# Mutating a nanobody against the cyclophilin-like protein TM1367

The target, a bacterial cyclophilin TM1367-like domain-containing protein: MSVREIQIKIKNIIVDAQLNETKTAEAIWQKLPIKSTVKTWGEEIYFSIPVKEELENPVEVVKLGDLGYWPPGEAFCIFFGKTPVSTNSEIKPASAVTIVGKIKGPLDLFKNIFDGEEIIIDKK

The starting binder, a 125-residue nanobody: QVQLVESGGGSVQAGGSLRLSCVASGDTSRIYIAGWFRQAPGKEREGVAALNTRTGITYYADSVKGRFTVSLDNAKNTVYLQMNSLKPEDTALYYCAATLIYRDPDGDAVKELYWGQGTQVTVSA

Structure prediction before any mutation:
């Protein structure tokens, strides 16, 4: 069985995550390592990546710790809490995303990350 | 920046219909998602309907599917919400919302959310 384990490095934080078996996640895997600059949108971190894919099994509601791909920004997304358009019960991206994986560690570590910080995603 | 102005709210009896309008001005070419949220007294704000301005794909809350229709008139920069078969539970302040995409100096997408002032819808039993 093949498991696509990655590490997400930002500031002094290193967090384990896992990519799923979507075509989009495969495209991301083939481009690792990826270095980018984060933006925040509520309790979502997003950053552009060198991957251009259309939506795959799109969702309008995500779960805590989901990793998404957001085509309008060609962006990798980390959902660690509520976005500005979320409800009490549902975490909602700005528009539909492809779910590409999940964080495998504590999410509270992302709460002190601000716009402009460098992020590195690489194979574990 | 955009400015969003809602209209079409009012009072109606259950089973009735209303059409809300939201006119956008300013950086309207950057609007990527336009839609409607509502907030009843003592409740959380909830998404009602939304439309992707690039694809035309629409999204609806389960509570309004089959009764509400969101649409766009690009020539007028206007998003509509047609509300049919209204119920007392639909009583709320309805907000137009738009998500804009800007490019920063590095060419990366930045998303920003803009709100209108709201228009009241009251549905009596």
């Amino acid at each position: 069985m093949s498991v696509r384990e990655i590490q997400i490095k930002i500031k002094n934080i290193i967090v384990d995550a896992q990519l799923n078996e979507t075509k989009t996640a495969e495209a991301i895997w083939q481009k690792l390592p990826i270095k980018s600059t984060v933006k925040t949108w509520g309790e979502e971190i997003y950053f552009s990546i060198p991957v251009k894919e259309e939506l795959e099994n799109p969702v309008e509601v995500v779960k805590l710790g989901d990793l998404g791909y957001w085509p309008p920004g060609e962006a990798f997304c980390i959902f660690f809490g509520k976005t500005p358009v979320s409800t009490n019960s549902e975490i909602k991206p700005a528009s539909a995303v492809t779910i590409v994986g999940k964080i495998k560690g504590p999410l509270d570590l992302f709460k002190n990350i601000f716009d402009g910080e460098e992020i590195i995603i690489d194979k574990k | 920046q955009v400015q969003l102005v809602e209209s079409g709210g009012g009072s109606v009896q259950a089973g009735g219909s209303l059409r809300l309008s939201c006119v956008a001005s300013g950086d309207t070419s950057r609007i990527y998602i336009a839609g409607w949220f509502r907030q009843a007294p003592g409740k959380e704000r909830e998404g009602v309907a939304a439309l992707n301005t690039r694809t035309g794909i629409t999204y609806y809350a389960d509570s309004v599917k089959g009764r509400f229709t969101v649409s766009l008139d690009n020539a007028k920069n206007t998003v509509y919400l047609q509300m049919n078969s209204l119920k007392p539970e639909d009583t709320a302040l309805y907000y137009c919302a738009a998500t804009l995409i800007y490019r920063d100096p590095d060419g990366d997408a930045v998303k920003e959310l803009y709100w209108g002032q709201g228009t009241q819808v009251t549905v009596s039993a």

All structures and binding changes here were computational predictions, not experimental observations. Numbering runs sequentially along each chain, without an antibody scheme.

The site centered on the target's strand residues K39, W41, E44, Y46, S48 and W70, bordered by P72 and G73 in a helical turn and by loops carrying E60, P84, V85, A94 and S95. The nanobody approached mainly through CDR3, helped by CDR1, CDR2 and its framework. Each candidate was made from the parent, meaning the best design so far, and mutations always refer to the binder.

## Candidate 1: Y59→Q + A109→P

In CDR2, Y59 packed against and hydrogen-bonded to target E60. In CDR3, A109 rested on target G73. Judged against the parent, the pair conferred improved predicted binding and was carried forward.

Q59 preserved the E60 contacts, while P109 extended its packing to target Y46 and S48. Binder R103 moved its backbone-directed hydrogen bond from target P72 to G73, and binder D108 lost its bonds to target K39 and S48. Proline may have filled the surface better while stiffening the loop, although neither mutation was tested alone.

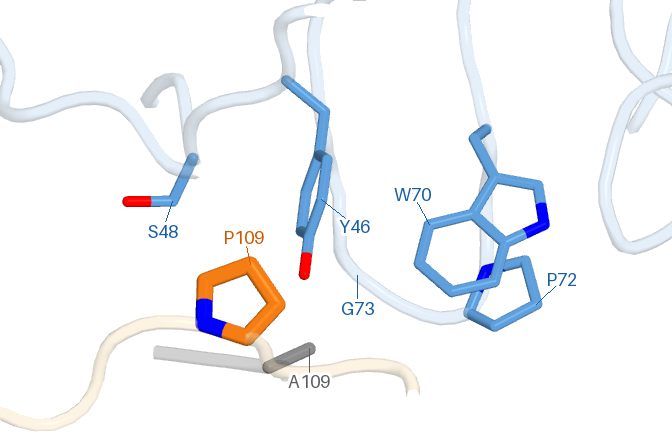
A109→P beside target Y46, S48, W70, P72 and G73, with the old side chain gray, the new one orange and target residues blue. These views use one predicted model apiece and draw its polar contacts as dashes; the text follows the consensus of the predictions, so the two can differ.

## Candidate 2: D108→H + E112→N + L113→M

In CDR3, D108 grazed target T37, K39 and S48, E112 brushed target W41, and L113 packed against target P84 and V85. With these mutations in place, the model suggested much weaker binding.

H108 packed on T37, N112 had no persistent contact, and M113 kept leucine's partners. Framework E44 gained a salt bridge to target K82, but binder Q59 lost its hydrogen bond to target E60. These modest changes did not readily explain so large a loss.

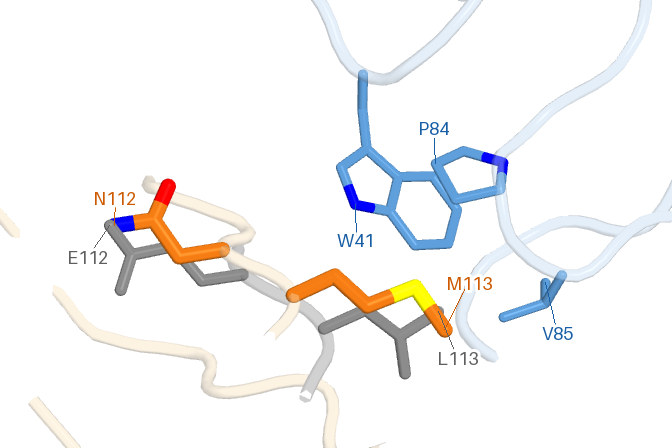
L113→M and E112→N beside target W41, P84 and V85.

## Candidate 3: T99→S

T99, early in CDR3, made only slight contact with target A94. The prediction for serine here: a far worse binder.

The model could no longer place the nanobody reliably. Serine keeps threonine's hydroxyl but lacks its methyl group, so that small branch may have supported the shape of CDR3.

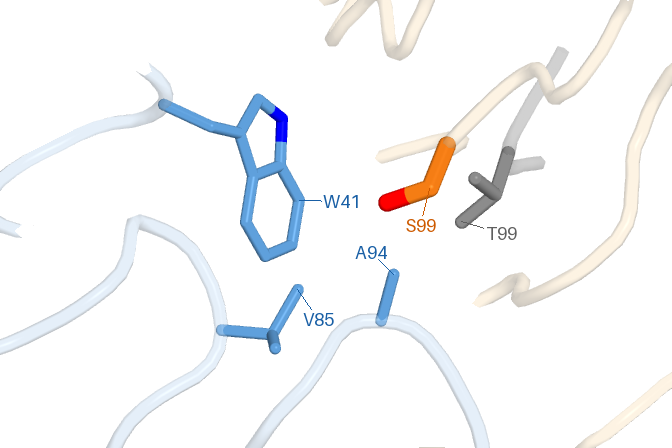
T99→S beside target W41, V85 and A94.

## Candidate 4: P109→N

P109 lay against target Y46, S48 and G73. Relative to the parent, asparagine diminished predicted binding.

N109 hydrogen-bonded to the backbone of target P72, and binder D108 regained its bond to target S48. However, proline's packing disappeared, as did the bond from binder R103 to target G73. The new polar contacts apparently did not repay those losses.

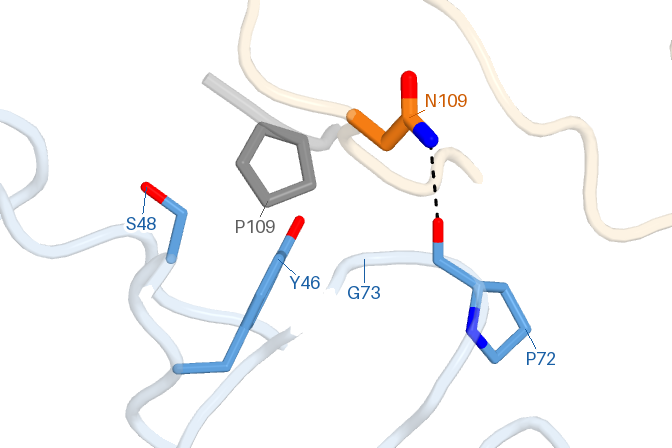
P109→N beside target Y46, S48, P72 and G73.

## Candidate 5: I33→V + D104→I

I33 in CDR1 packed against target S95, and D104 in CDR3 formed a salt bridge with target K39. With both replaced, the nanobody was expected to bind less well.

The shorter V33 only skimmed target A94 and S95, and I104 made no lasting contact. Either the looser packing or the loss of lysine's charged partner could have been responsible.

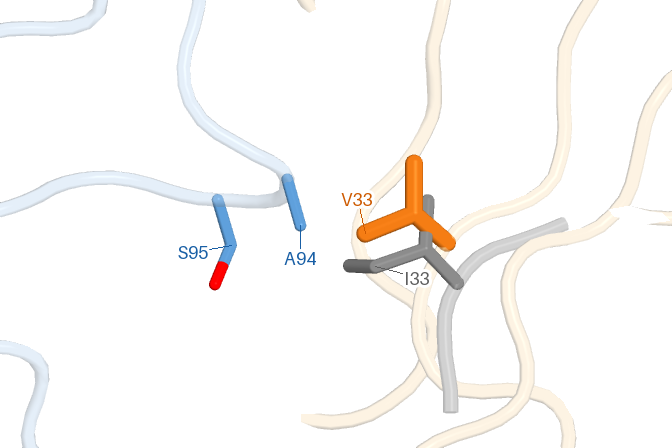
I33→V beside target A94 and S95.

## Candidate 6: I101→Y + R103→Y + L113→V

In CDR3, I101 packed on target W70, R103 bonded to the backbone of target G73, and L113 covered target P84 and V85. The computed result: a much poorer binder.

No dependable binding arrangement emerged. The tyrosines might have crowded the surface near target W70, and valine has less reach than leucine, but their effects could not be separated.

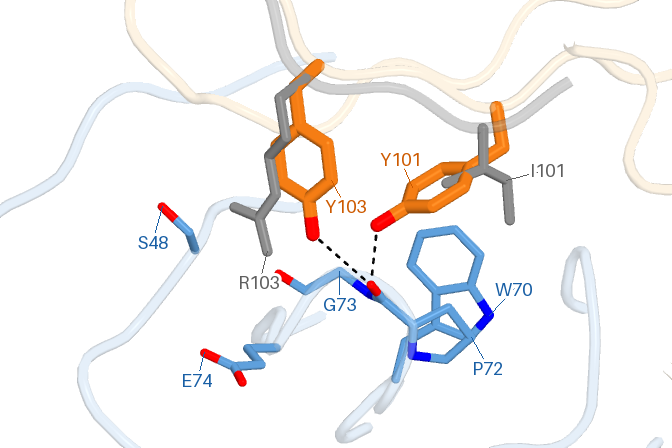
I101→Y and R103→Y beside target S48, W70, P72, G73 and E74.

## Candidate 7: E112→I + L113→V

E112 lay at the edge of target W41, and L113 rested on target P84 and V85. Compared with the parent, this pair sharply reduced predicted binding.

The nanobody's position was again uncertain. Both new residues branch at the β-carbon, which restricts the backbone, and together they may have distorted the end of CDR3.

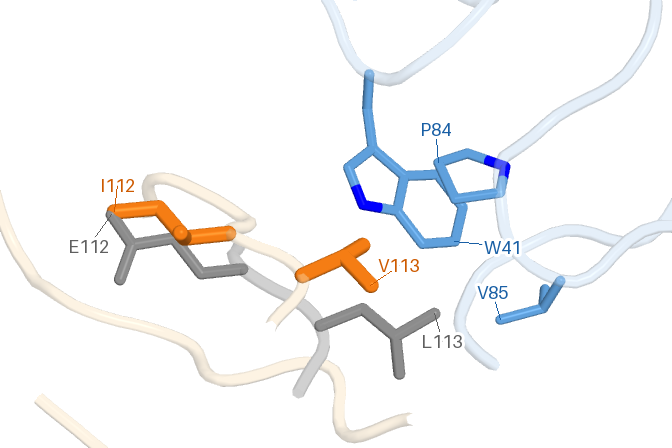
L113→V and E112→I beside target W41, P84 and V85.

## Candidate 8: Q59→K + P109→W + K111→M

Q59 bonded to target E60, and P109 packed on target Y46, S48 and G73. K111 in CDR3 lay against target W41, Y46, W70 and A94, formed a salt bridge with target E44, and hydrogen-bonded through its backbone to Y46. With all three changed, modelled binding was far weaker.

There was no trustworthy complex to inspect. Lysine suits an aromatic pocket with a nearby acid, offering a hydrocarbon stem and a positive tip. Methionine mimics only the stem, a plausible cost, though the other mutations could also have caused the loss.

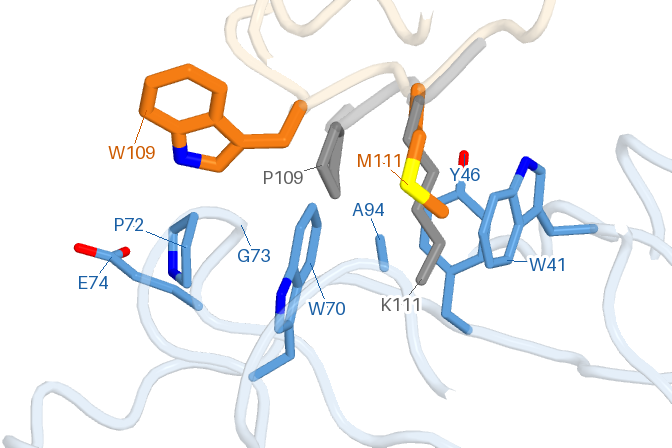
K111→M and P109→W beside target W41, Y46, W70, P72, G73 and A94.

## Candidate 9: P109→T

The parent's P109 fitted against target Y46, S48 and G73. The forecast for threonine: a worse binder.

T109 packed on target W70, P72 and G73 and bonded to the P72 backbone, while framework F37 gained contact with target P84. As with asparagine, the packing on Y46 and S48 and the bond from binder R103 to G73 were lost, suggesting that proline's arrangement was worth more.

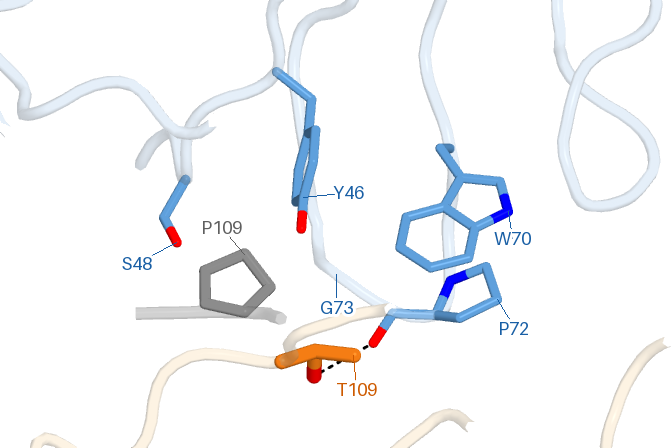
P109→T beside target Y46, S48, W70, P72 and G73.

## Candidate 10: P105→A

P105 in CDR3 had no persistent contact with the target. Measured against the parent's prediction, alanine conferred improved modelled binding, and this candidate became the new parent.

A105 made no lasting contact either, so the interface offered no explanation. Removing proline's backbone constraint may have let the loop settle more comfortably.

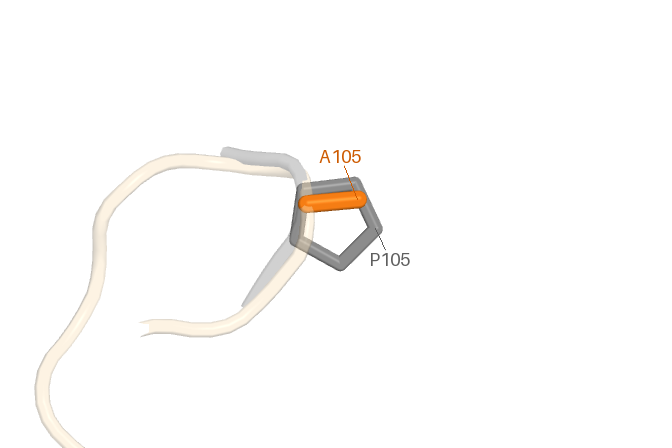
P105→A, with no target residue close enough to be drawn.

## Candidate 11: Y32→H + I33→Q + D104→T

In CDR1, Y32 packed on target P72 and I33 on target S95, while D104 in CDR3 paired with target K39. With these mutations, the nanobody was expected to bind much more weakly.

The model found no convincing placement. Making CDR1 more polar while removing the charge opposite K39 probably weakened separate parts of the interface at once.

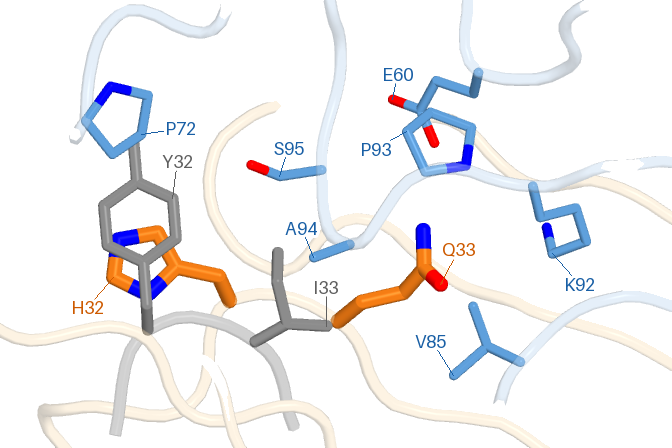
I33→Q and Y32→H beside target E60, P72, V85, A94 and S95.

## Candidate 12: N52→L

N52 in CDR2 did not consistently touch the target. The prediction for leucine: a weaker binder.

L52 also stayed clear of the target, leaving the decline unexplained by contacts. Asparagine may have helped organize CDR2 in this parent.

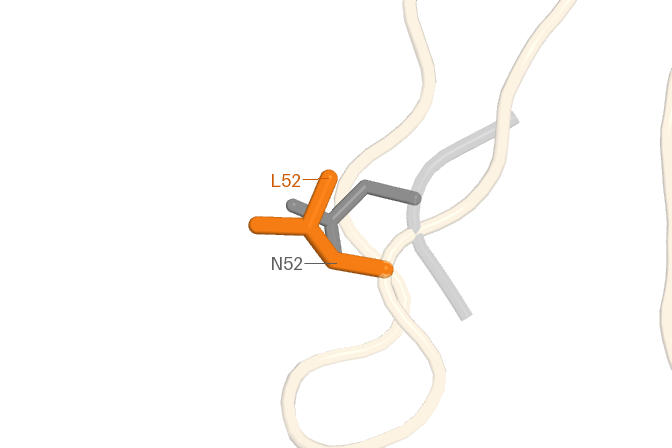
N52→L, with no target residue near enough to be shown.

## Candidate 13: I33→P

I33 packed against target S95. Set against the parent, proline greatly diminished predicted binding.

P33 lost that contact, neighboring Y32 left target P72, and framework E44 lost its bond to the backbone of target N88. CDR2 gained contacts, with N52 and I57 reaching target E60 and Q59 bonding to target K92. Proline probably reshaped CDR1, at a cost those gains could not offset.

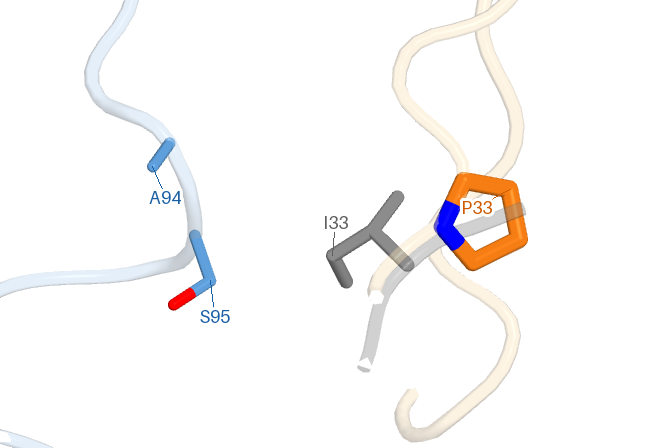
I33→P beside target A94 and S95.

## Candidate 14: N52→L + I101→V + D108→L

N52 had no stable target partner, I101 packed on target W70 and P72, and D108 only grazed target T37, K39 and S48. With all three mutations in place, the nanobody was predicted to bind better, and it became the parent.

L52 brushed target S95, V101 kept isoleucine's partners, and L108 packed on T37 and K39. Binder I33 also reached target A94, and binder L113 reached target W41. Leucine at 108 plausibly suited threonine's methyl group and lysine's hydrocarbon stem. Since N52→L alone had been unfavorable, the gain likely came from the CDR3 mutations or from the combination.

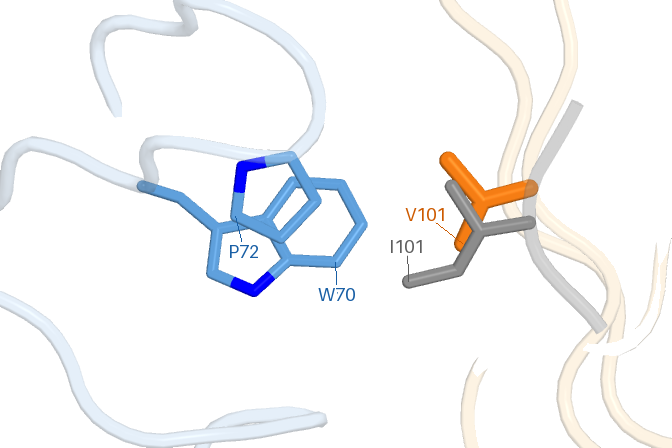
I101→V beside target W70 and P72.

## Candidate 15: P109→W

P109 still sat against target Y46, S48 and G73. The computed verdict on tryptophan alone: a far worse binder.

The nanobody shifted on the target. W109 packed on target P72 and formed a backbone-to-backbone hydrogen bond with it, while binder R103 lost its bond to target G73. The same bond had vanished with asparagine and threonine, and the indole's bulk probably added to the disruption.

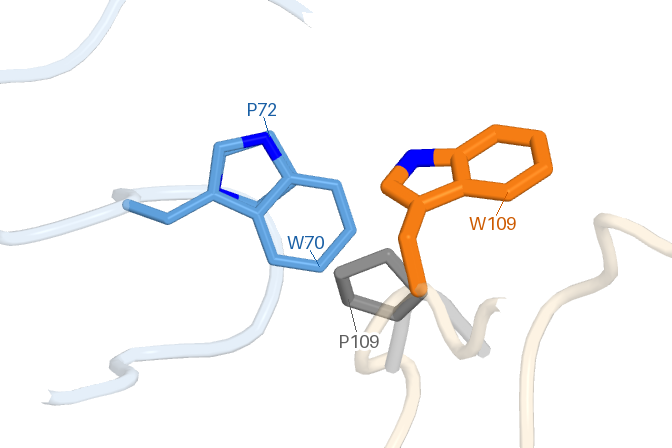
P109→W beside target W70 and P72, with the old binder laid onto the new pose.

## Candidate 16: V110→P + L113→F

In CDR3, V110 lightly touched target K39 and Y46, and L113 packed on target W41, P84 and V85. Judged against the parent, the pair conferred much weaker predicted binding.

No reliable complex was obtained. A second consecutive proline could have strained the backbone beside binder K111, or phenylalanine could have overfilled leucine's space.

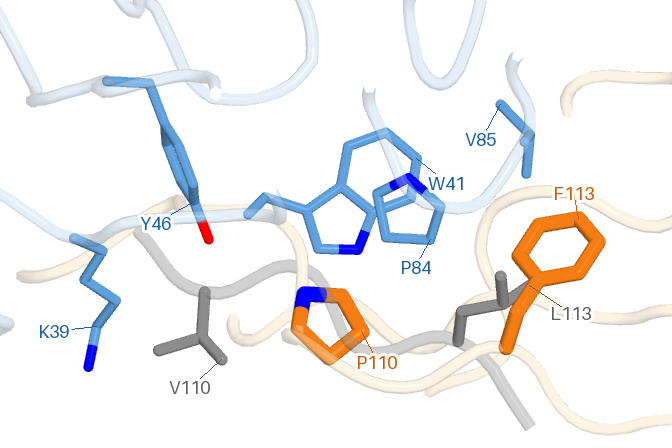
L113→F and V110→P beside target K39, W41, Y46, P84 and V85.

## Candidate 17: R103→G

R103 hydrogen-bonded to the backbone of target G73. With glycine in its place, the nanobody was expected to bind worse.

G103 had no persistent target contact. This supported a useful role for arginine's reach and hydrogen bonding, although glycine's flexibility might also have loosened CDR3.

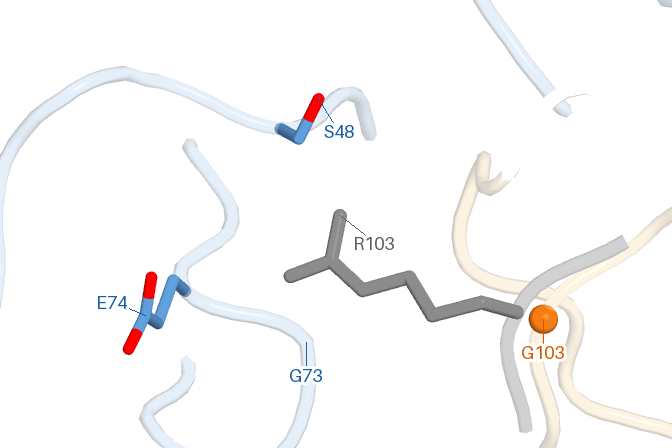
R103→G beside target S48, G73 and E74.

## Candidate 18: Y32→I + V101→I + L113→P

Y32 packed on target P72, V101 on target W70 and P72, and L113 on target W41, P84 and V85. The modelled outcome: a much worse binder.

The model could not settle on a placement. Earlier parents had accommodated I101, so suspicion fell more on the lost aromatic ring at 32 or the proline at 113.

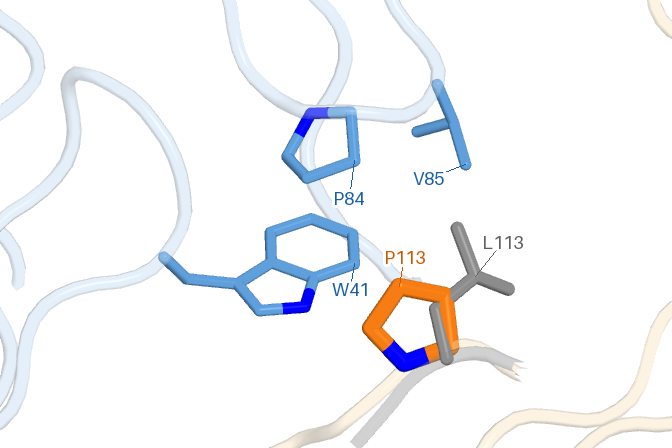
L113→P beside target W41, P84 and V85, with the variant laid onto the earlier design's pose.

## The final design

Candidate 14 was the best overall, carrying N52→L + Y59→Q + I101→V + P105→A + D108→L + A109→P. It was predicted to bind far better than the starting nanobody, and its interface was modelled with confidence.

Its sequence: QVQLVESGGGSVQAGGSLRLSCVASGDTSRIYIAGWFRQAPGKEREGVAALLTRTGITQYADSVKGRFTVSLDNAKNTVYLQMNSLKPEDTALYYCAATLVYRDADGLPVKELYWGQGTQVTVSA

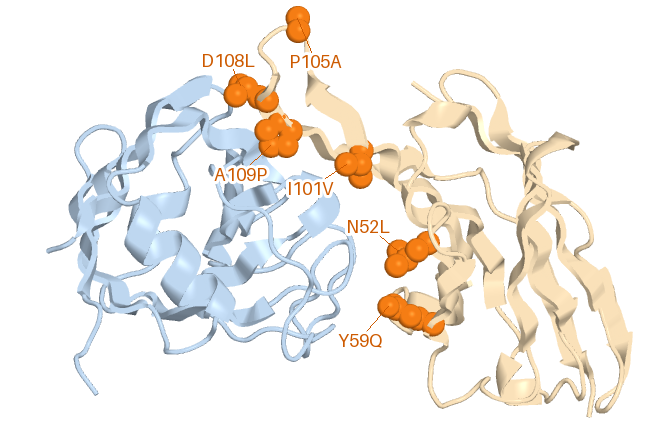
The whole final complex, with the target pale blue, the binder pale orange and side chains that differ from the start as orange spheres.

## What this target wants from a binder

The predictions favored a closely fitted CDR3. At its center, K111 lay among target W41, Y46 and W70 and paired with target E44. Around it, the preferred design used compact aliphatic side chains: V101 on target W70 and P72, L108 on target T37 and K39, P109 on target Y46, S48 and G73, and L113 on target W41, P84 and V85. Polar links ran from R103 to the target's G73 backbone and from acidic D104 to target K39.

Outside CDR3, the predictions favored keeping aromatic Y32 on target P72, aliphatic I33 on target A94 and S95, and a hydrogen-bonding residue at 59 for target E60. The framework contributed through F37 on target V85, E44 on target T87 and N88, and R45 bonding to the target's P84 backbone. Away from the main contacts, threonine was preferred to serine at 99 and alanine to proline at 105.

Single mutations gave the clearest things to avoid: polar or bulky replacements at 109, proline at 33, serine at 99 and glycine at 103. Every candidate that altered Y32, D104, K111 or L113 also had weaker predicted binding, but each carried other mutations, so the case for keeping those residues was less direct.